# Designing a minibinder against a Micrococcales tail terminator

The target is the tail terminator from Micrococcales: MGFTSDLLTGLAEHLTGAGIGLTWRPTGLYTADETGILLQTVPTTPDRVVVLTPYPVTAGARSDVVQGVQVRCRAAPGSPTPVLDLDDAIYAVLHGAENLRLGTVVVAHIWRSSATPLGPDQNRRHETSSNYYLTTAHPSAHVTD

The starting binder is: GRSLRPDMPVYFVLEGNMIDLSKYYSRMTPEEFEELVEELMEIGAEVREEIAGLSEEEAQAVLEEAIERVKAIARERLEAQQ

All structures here are computed, and each effect on binding is a model's judgment of the interface, with nothing measured in the laboratory.

## 1. F12Y

The swap F12Y, in the binder's first strand, is predicted to be damaging relative to the starting design. It adds a hydroxyl to the aromatic ring, making the tip of the side chain polar. Neither the start nor this variant settles into a reliable position on the target, so no contact can be held responsible. The start remains the running best.

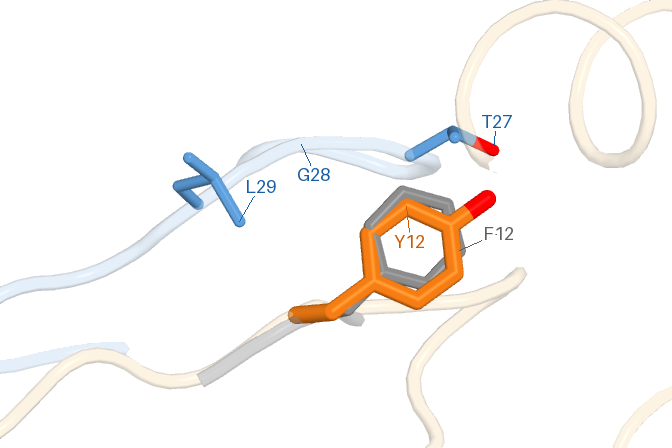
Binder swap F12Y near target T27, G28 and L29, with the old side chain in gray, the new one in orange and the target's residues in blue. Dashes in these pictures mark polar contacts in a single prediction; the discussion ignores those that don't recur across predictions.

## 2. V13L

V13L, at the next position of the same strand, is predicted to destabilize the complex. Leucine is longer than valine and lacks the branch near the backbone that suits valine to strands. The binder's placement is still uncertain, however, and the cause cannot be established. The swap is dropped.

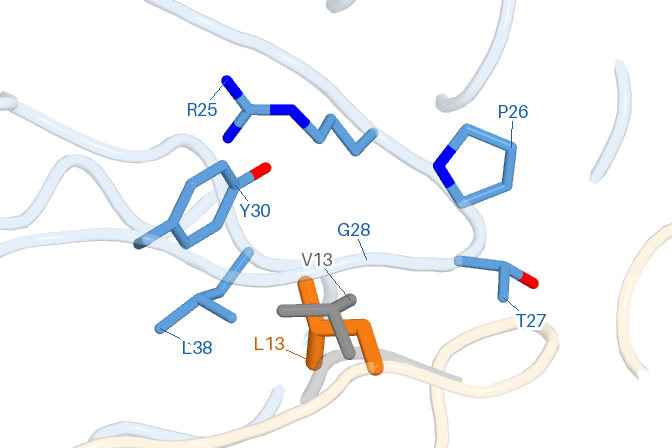
Binder swap V13L, with target R25 through G28, Y30 and L38.

## 3. M41T

In the binder's second helix, M41T is predicted to be damaging. A long, flexible, nonpolar side chain gives way to a short, polar one that is less at home in helices. Either property could matter, but there is no dependable docking arrangement in which to check. M41 stays.

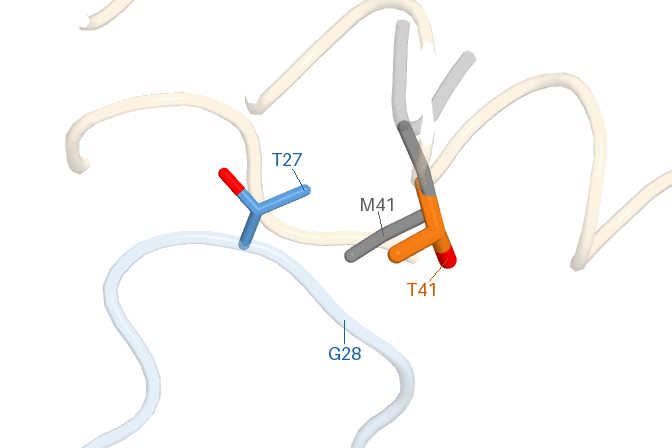
Binder swap M41T beside target T27 and G28.

## 4. L14A

Trimming a first-strand side chain with L14A is predicted to destabilize the complex. Alanine offers much less nonpolar surface than leucine and favors strands less. With the binding mode unresolved before and after, it is unclear whether the cost lies in the binder's fold or at the interface. The start is retained.

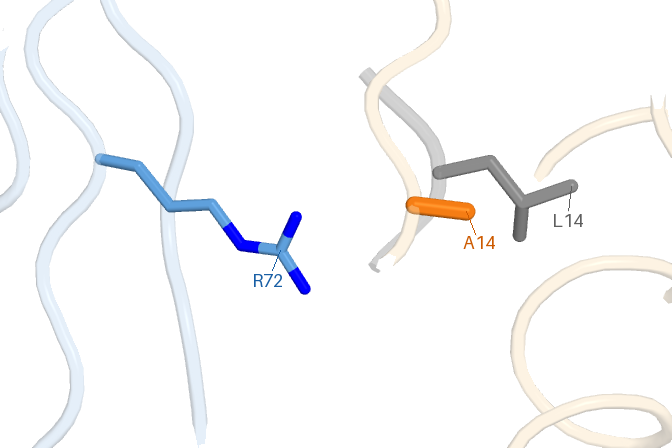
Binder swap L14A near target R72, with the old binder laid onto the new pose.

## 5. F12N

F12N replaces the first strand's phenyl ring with a small polar amide and is predicted to be damaging. Once more the model cannot place the binder with confidence. Since tyrosine also fares worse here, the position may prefer a wholly nonpolar side chain, though no contacts support that inference. The running best is still the start.

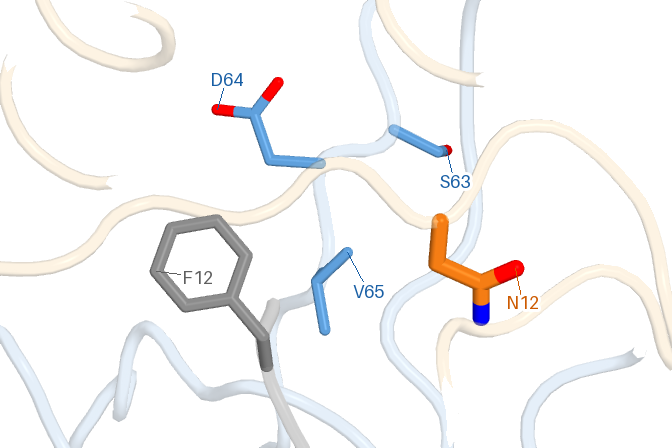
Binder swap F12N near target S63, D64 and V65, with the old binder laid onto the new pose.

## 6. E56D

E56D, in the binder's third helix, is predicted to be advantageous. The swap keeps the negative charge and shortens the side chain by one carbon. The binder now takes up a defined position, in which D56 just grazes target M1.

Such a light touch does not explain the gain. One possibility is that a shorter, less mobile carboxylate fits better beside the target's N-terminus. E56D is carried forward, and this variant becomes the running best.

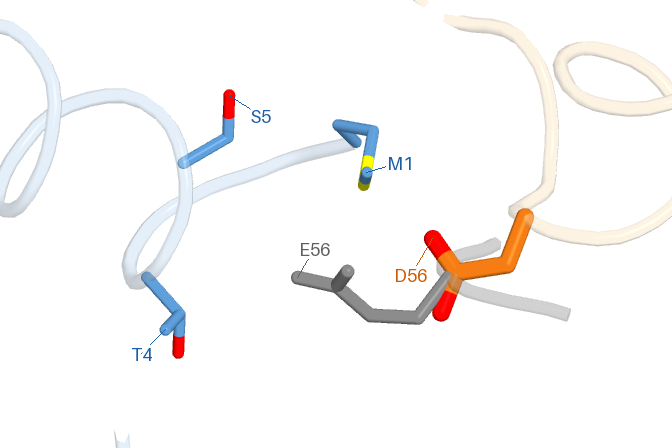
Binder swap E56D, with target M1, T4 and S5.

## 7. M41F

M41F is predicted to be tolerated, leaving the design about level with the running best. From the second helix, binder M41 rests against target T27. The phenylalanine keeps that contact and also reaches target G28, while binder V10 loses its packing against target L29.

The gain and loss may offset each other. The site seems to accept a large nonpolar side chain, whether flexible or aromatic, which also fits the poorer result with threonine. Without a clear benefit, M41 is kept.

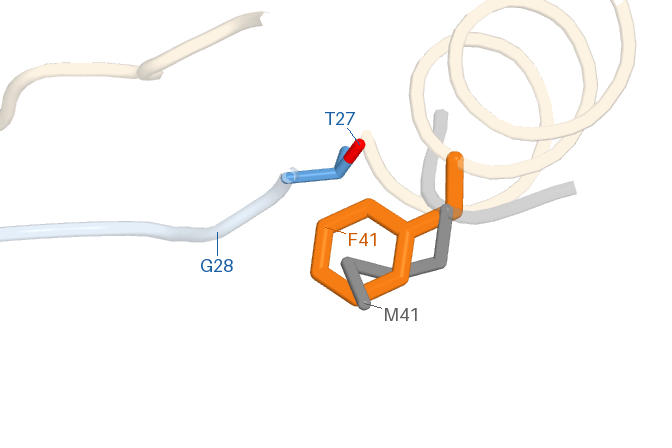
Binder swap M41F against target T27 and G28.

## 8. V37W

V37W is predicted to destabilize the complex severely. In the running best, binder V37 projects from the second helix and packs against target L29, a compact pairing of nonpolar side chains. With tryptophan there, the binder no longer docks convincingly at all. The likely reason is that the bulky indole cannot fit the space between the helix and the target's strand. V37 stays.

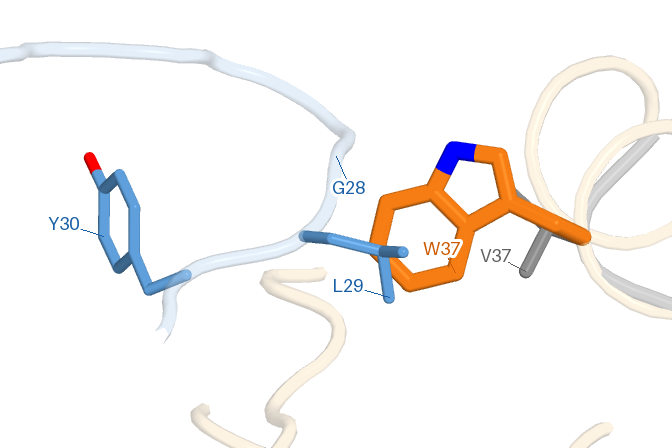
Binder swap V37W, with the variant laid onto the earlier design's pose beside target G28, L29 and Y30.

## 9. Y25H

Y25H, in the binder's first helix, is predicted to be strongly advantageous. Neither the tyrosine nor the smaller, more polar histidine makes lasting contact with the target. The changes appear along the binder's first strand, where Y11 gains packing against target T31, and V13 against target R25 and G28.

The effect is therefore probably indirect. Histidine may alter the binder's internal packing so that the strand lies closer to the target, although the contacts do not show how. The running best now carries E56D+Y25H.

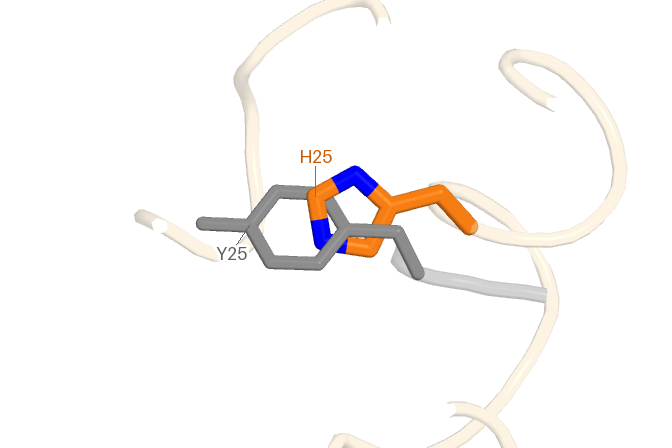
Binder swap Y25H, with no target residue close enough to be drawn.

## 10. G16Q

The loop swap G16Q is predicted to be damaging. Binder G16 makes a backbone-to-backbone hydrogen bond with target L39. Glutamine also bonds to that backbone and adds packing against L39, while binder P9 gains a backbone bond with target A32. But binder Y11 loses its packing on target Y30 and T31, and binder V13 comes away from target R25.

Glycine can adopt backbone angles that strain other residues, so replacing it may reshape the loop and shift the neighboring strand. The new contacts apparently do not repay those losses, and G16 is retained.

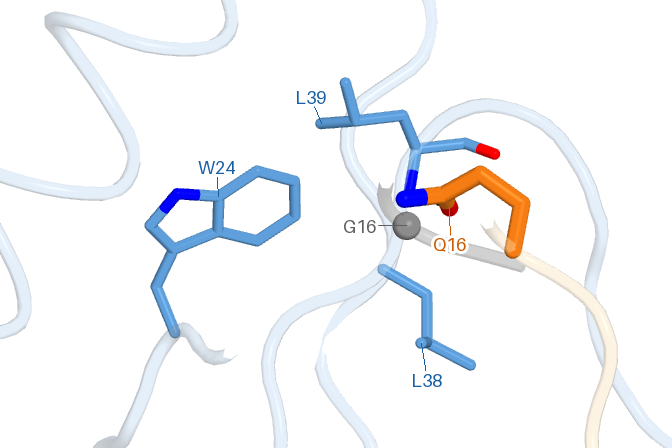
Binder swap G16Q, with target W24, L38 and L39.

## 11. V13Q

Back in the first strand, V13Q is predicted to stabilize the complex. Binder V13 packs against target R25, G28 and Y30 and shares a backbone hydrogen bond with G28. Glutamine preserves that bond and packs against target W24, P26, Y30 and L38. It also forms hydrogen bonds to the backbone of target R25 and I37, and to target Y30. Elsewhere, binder P9 loses its packing on target A32.

This pocket combines nonpolar walls with available polar groups. Glutamine seems to suit both, laying its carbon chain against the walls while its amide donates and accepts hydrogen bonds. Leucine adds length without that ability, which may be why it did not help, though it was tried in the unplaced starting design. The running best becomes E56D+Y25H+V13Q.

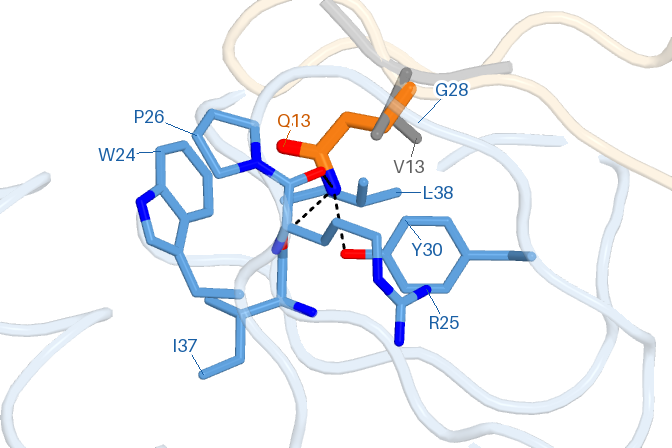
Binder swap V13Q among target W24, R25, P26, G28, Y30, I37 and L38.

## 12. F33L

F33L, in the second helix, is predicted to be highly damaging. Binder F33 only brushes target L29, and leucine has no persistent target contact. Binder P9 regains packing against target A32.

These small changes do not account for so large a penalty. The aromatic ring may support the binder's own structure near the interface in a way that leucine cannot. F33 stays.

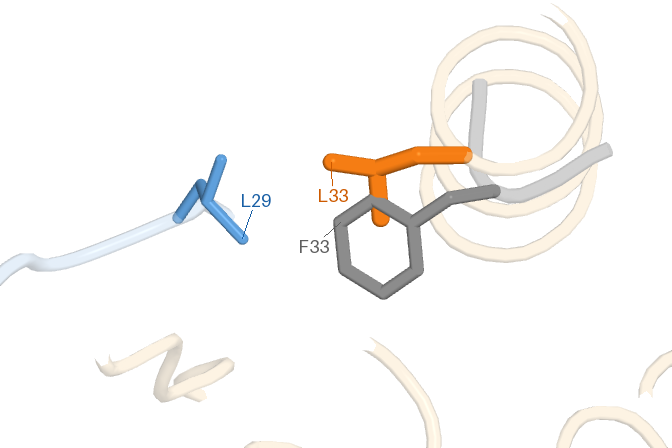
Binder swap F33L near target L29.

## 13. M41E

Placing a charge in the second helix with M41E is predicted to destabilize the complex greatly. Where methionine packs on target T27, glutamate only skims T27 and G28. Binder F12 loses its packing against target L29, and binder Y11 against target Y30 and T31. New contacts from binder M8 to target T31 and from binder P9 to target A32 do not compensate.

A carboxylate is costly to shield from water without a partner, and it may unsettle the nonpolar packing nearby. Taken with the threonine and phenylalanine variants, this suggests that position 41 needs a sizable hydrophobic residue. The swap is discarded.

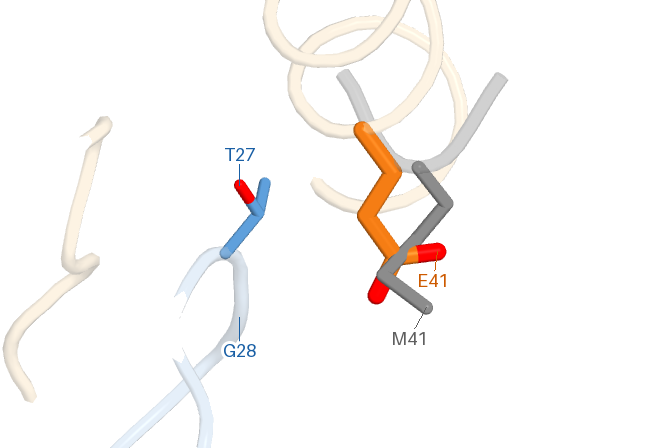
Binder swap M41E beside target T27 and G28.

## 14. E15F

E15F, in the loop after the first strand, is predicted to be very damaging. Both residues make a backbone hydrogen bond with target P26, and phenylalanine adds packing on target P26 and T27. Binder M8, P9 and I51 also pick up contacts, with target T31, A32 and M1 respectively. However, binder F12 loses its packing on target T27 and L29, and binder Y11 on target T31.

The new ring may compete with F12 for the surface around T27, displacing the strand at the center of the interface. The running best keeps E15.

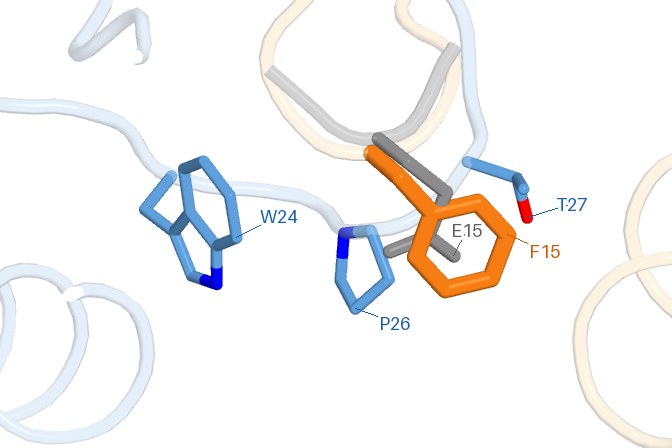
Binder swap E15F, with target W24, P26 and T27.

## 15. I51V

I51V, late in the second helix, is predicted to be tolerated, with essentially no change. Isoleucine and valine each make only glancing contact with target M1, so removing one carbon probably costs little. Binder E15 gains a hydrogen bond to target T27, without evident benefit. The swap is not carried forward.

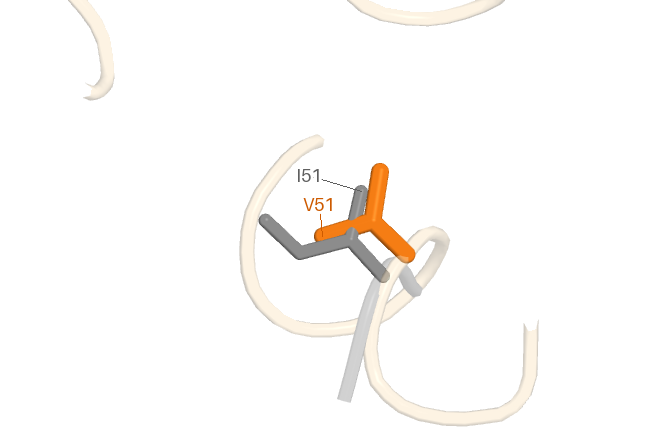
Binder swap I51V, with no target residue near enough to be shown.

## 16. P9E

In the loop leading into the first strand, P9E is predicted to destabilize the complex sharply. Proline and glutamate both sit at the fringe of target Y30, T31 and A32. Binder M8 gains packing on target T31, and binder D56 a hydrogen bond to target T4.

The contacts leave the result unexplained. Proline restricts the backbone and may hold the entry to the strand in shape, whereas glutamate brings flexibility and charge. P9 is retained.

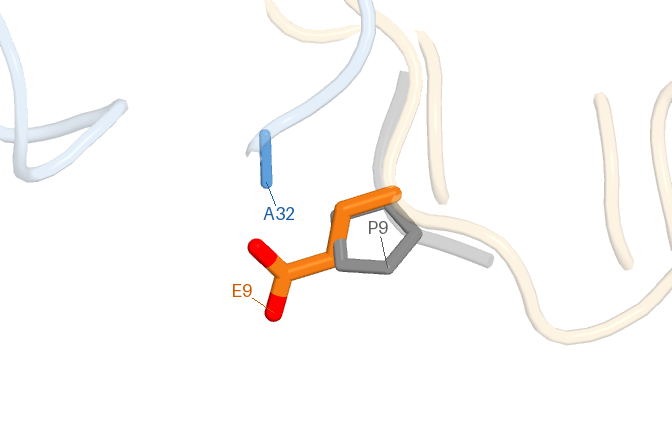
Binder swap P9E near target A32.

## The resulting design

The best design overall is V13Q+Y25H+E56D. It is predicted to form a far more stable complex than the start, with a confidently modelled interface.

Its sequence is: GRSLRPDMPVYFQLEGNMIDLSKYHSRMTPEEFEELVEELMEIGAEVREEIAGLSDEEAQAVLEEAIERVKAIARERLEAQQ

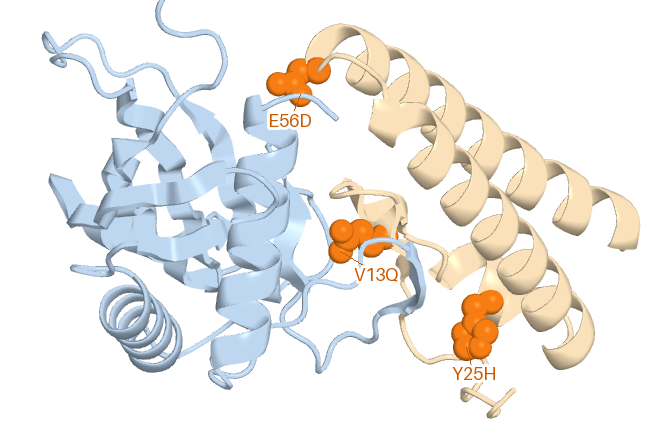
The whole final complex, with the target in pale blue, the binder in pale orange and the side chains that differ from the start as orange spheres.

## What this target wants

The predictions favor a binder strand paired with the target's strand from T27 to Y30. Binder Y11 and Q13 make backbone hydrogen bonds to target Y30 and G28, and binder E15 and G16 continue the pattern with target P26 and L39. Position 13 favors a long, neutral, polar side chain that can bond within the pocket around target W24, Y30 and L38. Aromatic side chains cover the neighboring surface: binder F12 lies over target T27 to L29, and binder Y11 over target Y30 to A32, T45 and P46.

Nonpolar packing flanks the strand. Binder V10 and V37 meet target L29, binder M41 meets target T27, and binder M18 meets target Y30, L38 and P46. Position 37 favors a compact side chain, and position 41 methionine or phenylalanine. At the edges, binder D20 bonds to target T45, and binder R48 rests on target P26. Binder A52 and L54 make backbone bonds with target M1, while the short carboxylate of binder D56 suits the hydrogen-bonding groups of target G2, T4 and S5.

The predictions also favor binder H25, P9 and F33, which have little or no direct contact and probably help through the binder's shape. They disfavor great bulk at binder position 37, a short polar or acidic residue at 41, an aromatic ring at 15 and glutamine in place of G16. Above all, they argue against adding contacts at the expense of the packing of binder Y11 and F12.